The target is Immunity protein 51 from Microbacteriaceae, with this sequence: MSERHEPATRRDFVVDGETFSLTIRADSFQFTWIKGPNPDYGFGGTLAGAGTEADRAAMLANLMTDQEATSQIRAFLKDIDPATGYLWD

The starting binder is a nanobody of 123 residues, with this sequence: EVQLVESGGGLVQPGGSLTLSCAASGFTSSGRSTAWYRQAPGKKRELVAYIMLDGPPLYMDSVKGRFTISRDNAKNSVYLQMNSLRAEDTAVYYCAKQSYGNVRGFSPGIEYWGQGTLVTVSS

Residues are numbered sequentially along each chain, not by an antibody scheme. All structures and binding effects here are inferred by computation rather than observed.

The site has a helical side, including target Leu63, Glu68, Ser71 and Gln72, and a strand side, including target Gln30 and Gly42 to Gly45. Of the nanobody's three binding loops, CDR2 starts against the helices, CDR3 lies along the strands, and CDR1 reaches target Asp79. Each trial makes replacements in the current lead, the best binder so far, beginning with the starting design.

Would Met52Ser/Gly101Trp/Val103Ser help or hurt the interaction with the target? It is predicted to hurt. In the current lead, binder Met52 rests against target Leu63, Met64 and Glu68, while binder Val103 covers target Tyr41, Gly42 and Phe43, a stretch that binder Gly101 only grazes. The variant cannot be placed reliably, so its contacts are unknown. The serines may give up useful nonpolar surface, or the tryptophan may not fit.

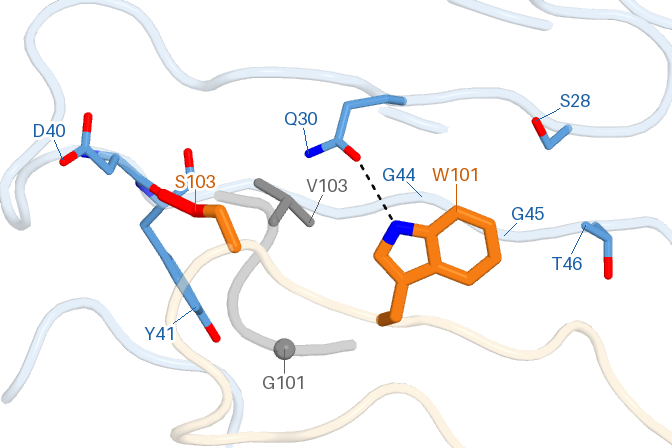
Val103Ser and Gly101Trp near target Gln30, Tyr41 and Gly44, with old side chains in gray, new ones in orange and target residues in blue. Here and below, any dashes link polar atoms that lie close in one sampled model; the discussion ignores those that don't recur across predictions.

Is it true that the Leu53Glu/Asp54Glu/Arg104His variant and the current lead bind about equally? No, the variant is predicted to bind worse. Binder Leu53 and Asp54 both hydrogen-bond through their backbones to target Glu68, and binder Arg104 brushes target Asp40. No dependable pose emerges after the change. Extra negative charge beside target Glu68 is a plausible cause, though the replacements are not tested separately.

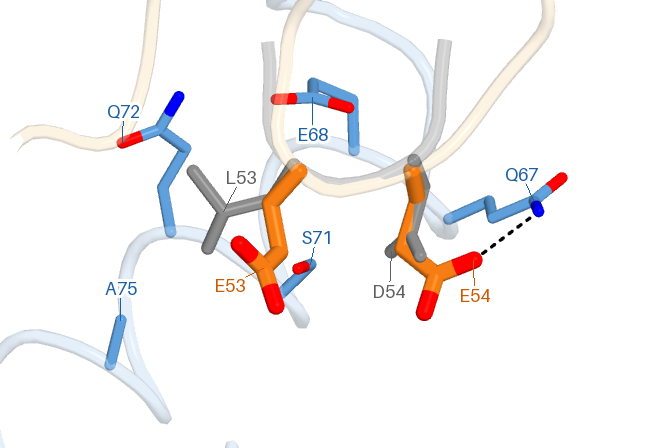
Asp54Glu and Leu53Glu beside target Gln67, Glu68, Ser71 and Gln72.

How does Met52Leu/Leu53Pro compare with the current lead? It probably underperforms. The original pair lies against target Leu63, Met64, Glu68, Ser71 and Gln72, whereas the new pair's position is uncertain. Leucine is shorter than methionine and branched, and proline restricts the backbone and lacks an amide hydrogen to donate, so either could spoil the fit of CDR2.

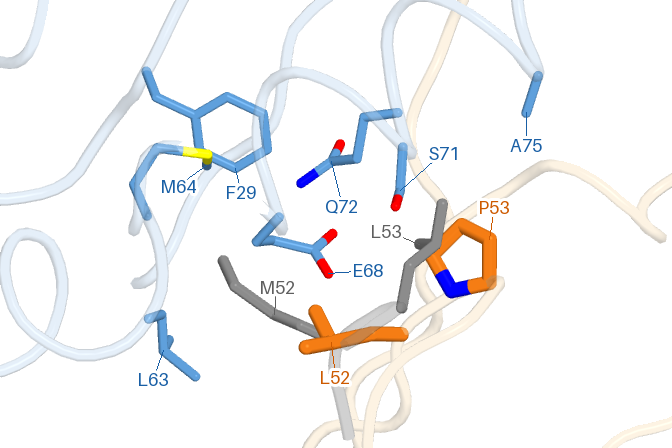
Met52Leu and Leu53Pro with target Leu63, Met64, Glu68 and Gln72.

Is complex formation favoured or disfavoured by Gly105Ser? Neither, by prediction, and the current lead stays. Binder Gly105 makes a backbone hydrogen bond to target Gln30, while the serine merely skims target Asp40. Binder Phe106 also leaves target Ser28 and Phe29, and binder Pro108 loses its backbone bond to target Gly45. This part of CDR3 seems able to rearrange at little cost.

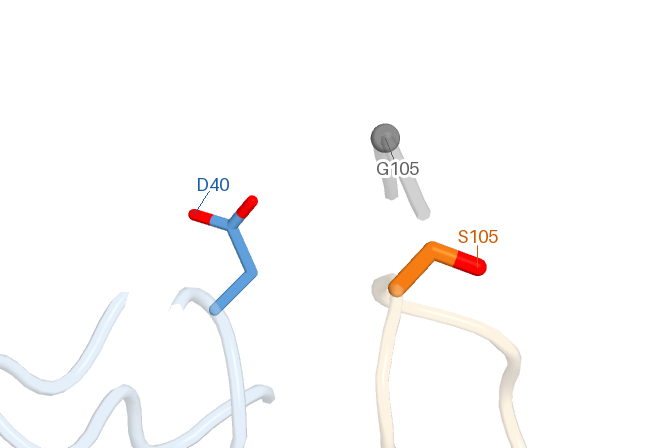
Gly105Ser near target Asp40, with the old binder laid onto the new pose.

Does Tyr100Phe reduce how well the binder holds onto the target? No, the predicted hold becomes firmer, and this variant becomes the current lead. The CDR3 ring loses its hydroxyl and moves from target Phe43 to Phe29. Binder Phe106 gains target Ile24, while a few contacts lapse, including binder Tyr37 with target Ala48. A purely nonpolar ring may suit these aromatic surroundings because burying a hydroxyl without a partner is costly.

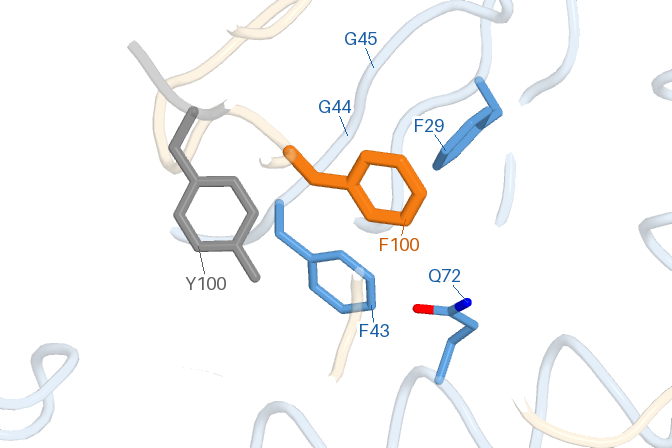
Tyr100Phe among target Phe29, Phe43 and Gly44, with the old binder laid onto the new pose.

Does Gly31Ile/Leu58Asp/Gly101Val hurt binding? No, it is predicted to help, and all three replacements are carried forward. In CDR2, Leu58 touches only target Met59, whereas the aspartate also reaches target Leu63 and hydrogen-bonds to target Asn62. Binder residue 31 has no lasting contact in either form, and Val101 gives up the glycine's backbone bond to target Gly44. Binder Tyr37 and Gln98 gain bonds to the backbones of target Ala48 and Thr46. The new polar contacts may explain the gain, but no single replacement can claim it.

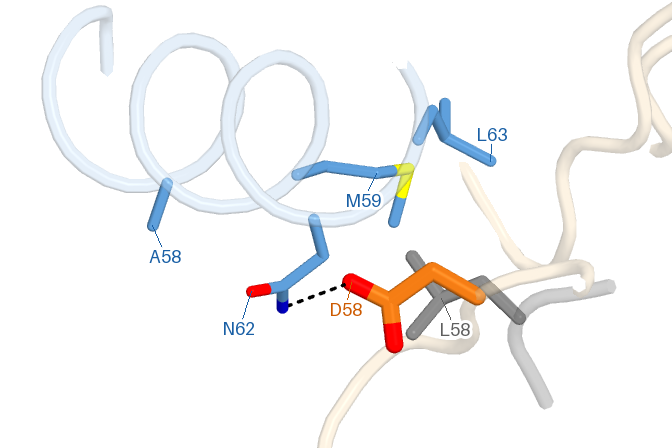
Leu58Asp beside target Met59, Asn62 and Leu63.

Would Leu53Ser help or hurt the interaction? It is predicted to hurt badly. Binder Leu53 leans on target Ser71 and Gln72 while its backbone bonds to target Glu68, and with serine there is no trustworthy pose. This replacement comes alone, so the loss belongs to it. Serine could make the same backbone bond, which suggests that leucine's nonpolar bulk is what seats the loop on the helix.

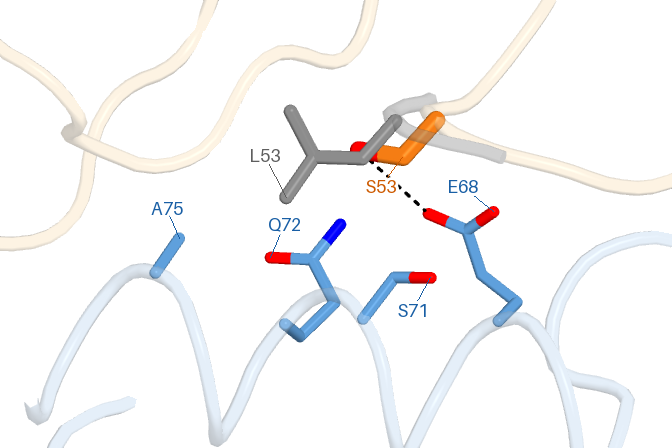
Leu53Ser with target Glu68, Ser71, Gln72 and Ala75.

Is it true that Gly55Tyr/Arg104Phe/Phe106Asn binds about as well as the current lead? No, its computed binding is far worse. Before the change, binder Gly55 bonds through its backbone to target Glu68, binder Arg104 grazes target Pro39 and Asp40, and binder Phe106 rests on target Gln30. The variant has no reliable placement. Tyrosine may strain a CDR2 turn suited to glycine, and asparagine may be a poor substitute for a broad ring.

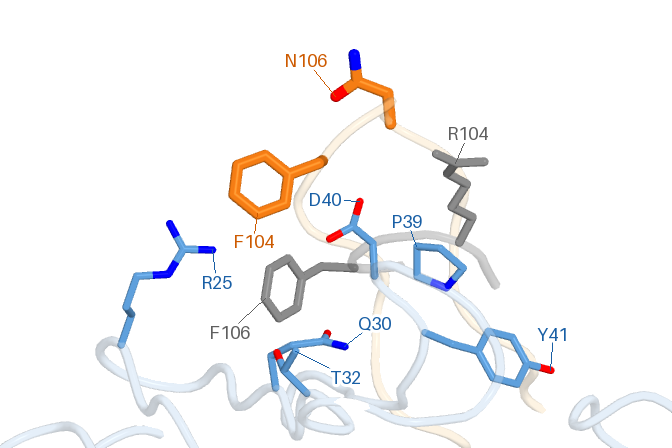
Arg104Phe and Phe106Asn near target Gln30, Pro39 and Asp40, with the variant laid onto the earlier design's pose.

How does Ser33Asp/Asn102Ser compare with the current lead? It probably outperforms it, and so takes its place. In CDR3, Asn102 hydrogen-bonds to target Tyr41 and touches target Leu87. The shorter serine stays against Leu87 and bonds instead to that residue's backbone and to target Asp89. Binder residue 33 makes no stable contact either way, but its neighbours shift: binder Ser30 bonds to target Asp79, and binder Arg32 trades its salt bridge with that aspartate for a bond to the backbone of target Gly44. Either loop could supply the benefit.

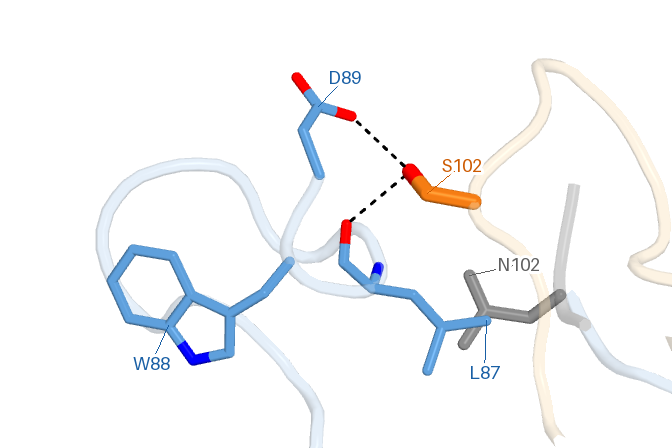
Asn102Ser beside target Leu87, Trp88 and Asp89, with the old binder laid onto the new pose.

Is complex formation favoured or disfavoured by Ser99Gly/Glu111Phe? It is predicted to be essentially unaffected, so the pair is not kept. Neither original CDR3 residue engages the target steadily, nor does the new glycine. The phenylalanine does reach target Ala48, which shows that an added contact need not make a better design.

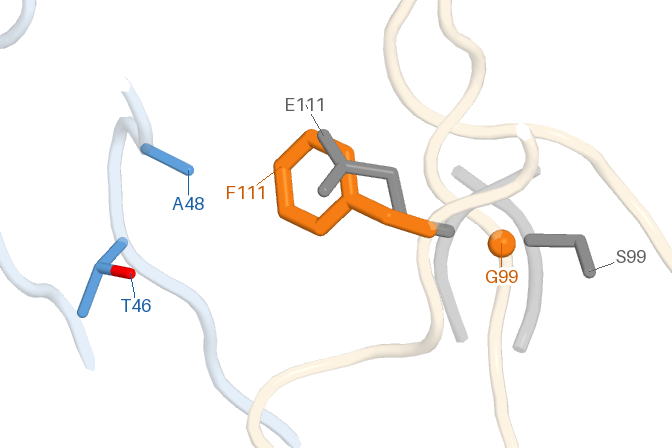
Glu111Phe and Ser99Gly near target Thr46 and Ala48.

Does Tyr50Leu/Phe100Asp loosen the binder's hold? Yes, the modelled hold is greatly reduced. In the current lead, binder Phe100 sits among target Phe43, Ala75, Phe76 and Leu87, a hydrophobic patch that aspartate hardly touches. Binder Leu50 keeps the tyrosine's partners, target Leu47, Met59 and Leu63, but the pose shifts and binder Arg32 and Ser102 lose bonds to the target backbone. Putting a charge in the oily patch is the likelier cause.

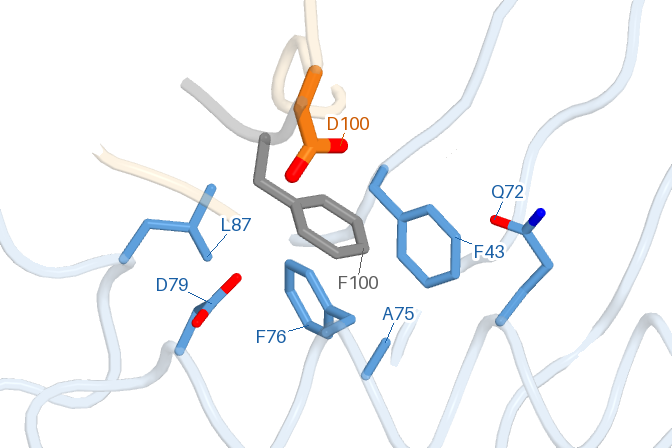
Phe100Asp among target Phe43, Ala75, Phe76 and Leu87.

Does Phe100Ile/Phe106Asn hurt binding? Yes, severely, according to the prediction. Of the hydrophobic patch, binder Ile100 retains only target Phe43. Binder Phe106 spreads over target Gln30, Thr32 and Asp40 to Gly42, whereas asparagine finds no steady partner. Binder Arg32 regains its salt bridge with target Asp79, evidently without making up the difference. Ring size and shape may matter at both positions, though this trial cannot divide the loss between them.

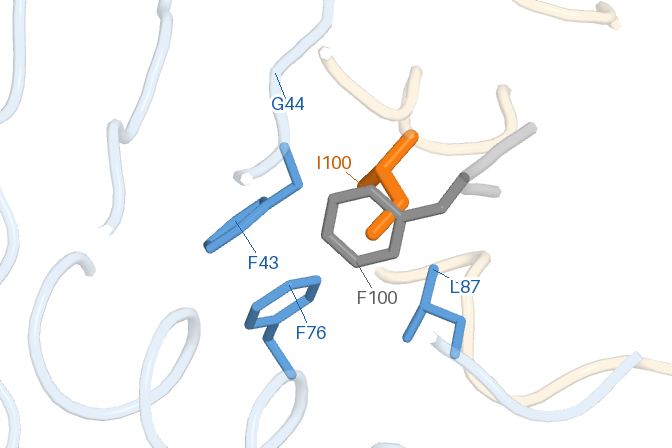
Phe100Ile with target Phe43, Phe76 and Leu87, with the old binder laid onto the new pose.

How does Thr28Lys/Ser29Phe/Gln98Thr fare against the current lead? It probably underperforms by a wide margin. In CDR1, Lys28 gains contact with target Asp89, and Phe29 lies against target Asp79 and Leu87, where serine only brushes Asp79. Binder residue 98 has no steady contact before or after. Meanwhile binder Ser102 loses target Leu87, and binder Asp58 loses target Leu63. The new ring may compete with Ser102, but the contacts do not readily explain so large a drop.

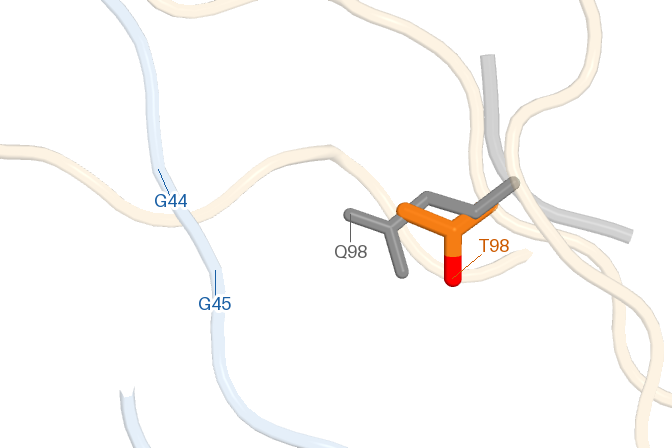
Gln98Thr near target Gly44 and Gly45.

Is complex formation favoured or disfavoured by Gly55Tyr/Asp58Ile/Phe106Thr? It is strongly disfavoured in the prediction. The trial alters the binder glycine that bonds to target Glu68, the aspartate that bonds to target Asn62, and the ring that covers target Gln30 and its surroundings. No convincing pose results. Isoleucine's side chain cannot hydrogen-bond and threonine covers less than a ring, so both sides of the interface may suffer.

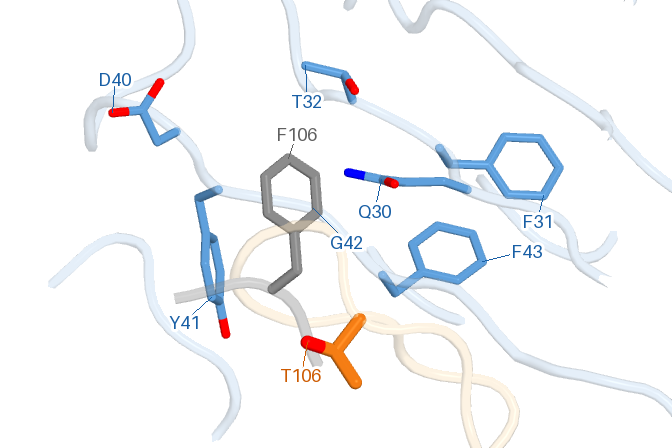
Phe106Thr near target Gln30, Thr32 and Tyr41, with the variant laid onto the earlier design's pose.

Does Arg32Tyr/Pro57Ala/Phe106Gly weaken the hold on the target? Yes, the expected hold is much weaker. Binder Arg32 hydrogen-bonds to target Gly44 and Gln72, but tyrosine makes no lasting contact, and Gly106 keeps none of the ring's packing. Binder residue 57 just skims target Leu63 in both forms. The pose moves, and binder Gly55 loses its bond to target Glu68, suggesting that lost anchors can unsettle other loops.

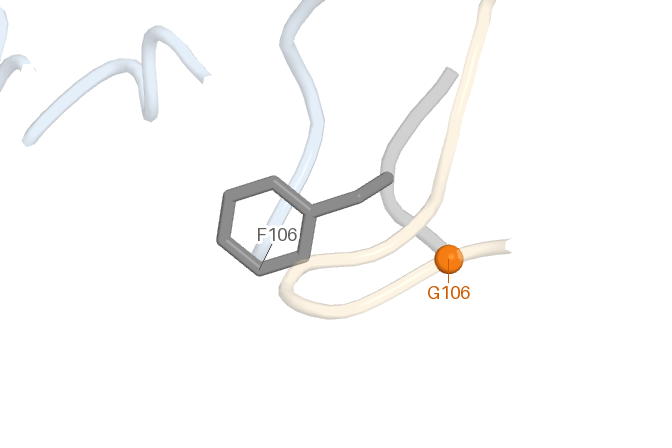
Phe106Gly, with the old binder laid onto the new pose and no target residue close enough to be drawn.

Does Met52Ser/Asp54Asn/Ser107Thr hurt binding? Yes, the predicted damage is large. In the current lead, binder Met52 covers target Leu63 and Met64, binder Asp54 hydrogen-bonds to target Gln67 and Ser71, and binder Ser107 pairs backbone to backbone with target Gly42 and Gly44. The variant's contacts cannot be assigned with confidence. Losing methionine's bulk is one suspect, but removing a charge or adding a branch beside paired backbones could also matter.

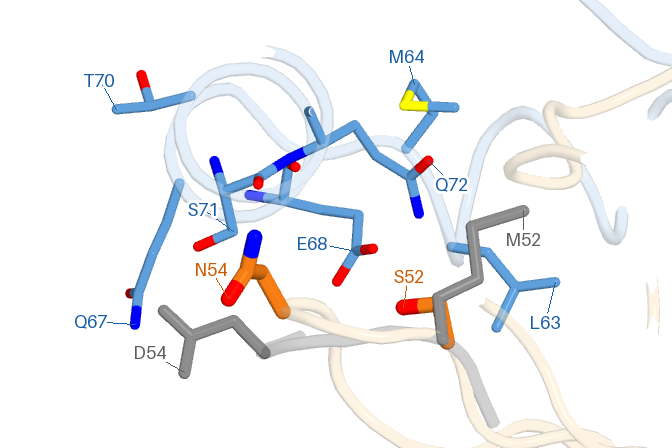
Asp54Asn and Met52Ser near target Leu63, Gln67, Glu68 and Ser71, with the variant laid onto the earlier design's pose.

Would Met52Thr/Ser102Arg/Phe106Thr help or hurt the interaction? It is computed to hurt greatly. Binder Thr52 gains a hydrogen bond to target Glu68 but loses target Met64. Binder Thr106 bonds to target Gln30 but leaves target Thr32, Asp40 and Tyr41. Binder Arg102 lies along target Tyr86 to Asp89 without serine's hydrogen bonds, and binder Asp58 loses its bond to target Asn62. The new polar contacts apparently cannot repay these losses.

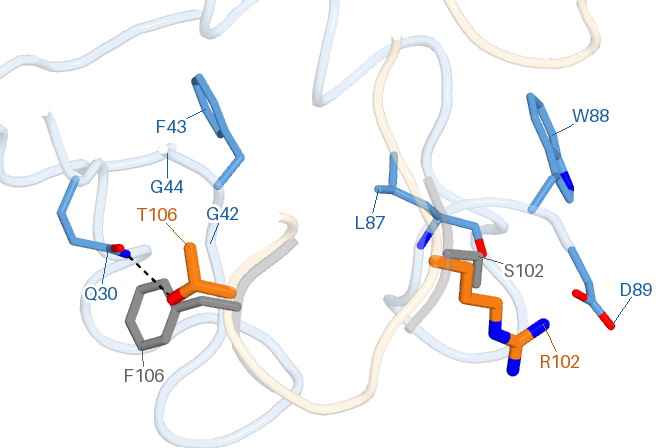
Phe106Thr and Ser102Arg with target Gln30, Gly42, Leu87 and Asp89.

Is it true that the Ser107Arg variant and the current lead bind about equally? No, the variant is predicted to bind worse. Binder Ser107 touches target Phe43 and pairs with the backbones of the glycines on either side, whereas arginine holds no steady contact. Binder Val103 picks up a backbone bond to target Gly42, but binder Ser102 leaves target Leu87 and binder Phe106 leaves target Gln30. A long, charged side chain probably prevents the close approach this position needs.

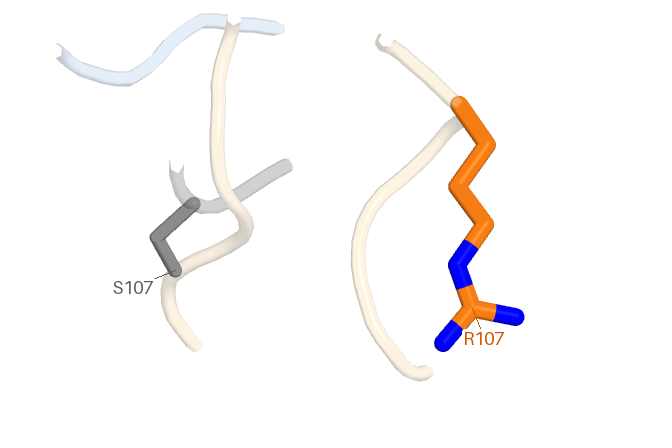
Ser107Arg, with the old binder laid onto the new pose and no target residue near enough to be drawn.

The best design overall carries Gly31Ile/Ser33Asp/Leu58Asp/Tyr100Phe/Gly101Val/Asn102Ser. It is predicted to bind far better than the start, and its interface is modelled with confidence.

Its sequence is: EVQLVESGGGLVQPGGSLTLSCAASGFTSSIRDTAWYRQAPGKKRELVAYIMLDGPPDYMDSVKGRFTISRDNAKNSVYLQMNSLRAEDTAVYYCAKQSFVSVRGFSPGIEYWGQGTLVTVSS

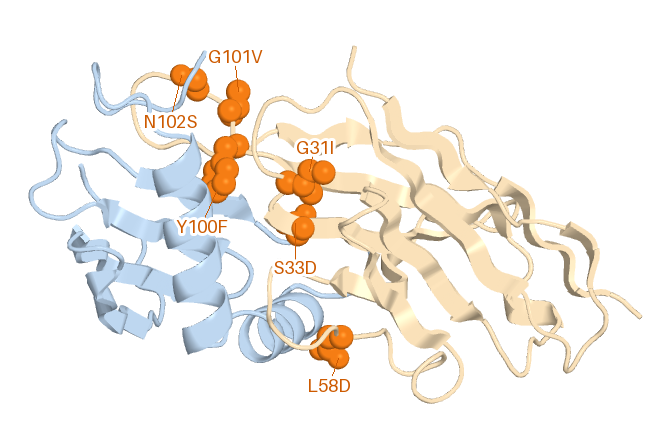
The whole final complex, with the target in pale blue, the binder in pale orange and the side chains that differ from the start as orange spheres.

Against this target's helices, the predictions favour a CDR2 with nonpolar bulk at binder Met52 and Leu53, and a backbone from Leu53 to Gly55 that can hydrogen-bond to target Glu68. Leu53 has the clearest support, since serine there is very costly on its own. Binder Asp58 suits target Asn62, although its benefit appears only alongside other replacements.

In CDR3, they favour phenylalanine at binder position 100, facing target Phe43, Ala75, Phe76 and Leu87, and a small residue such as serine at 107, where the backbone pairs with the target strand. Combined replacements also point to an aromatic ring at binder position 106, a short hydrogen-bonding side chain at 102, and keeping Arg32 in CDR1.

The predictions argue against charge in the hydrophobic patch, bulk at binder positions 55 and 107, and exchanging the large nonpolar anchors for small polar residues, even when the exchange brings a new hydrogen bond.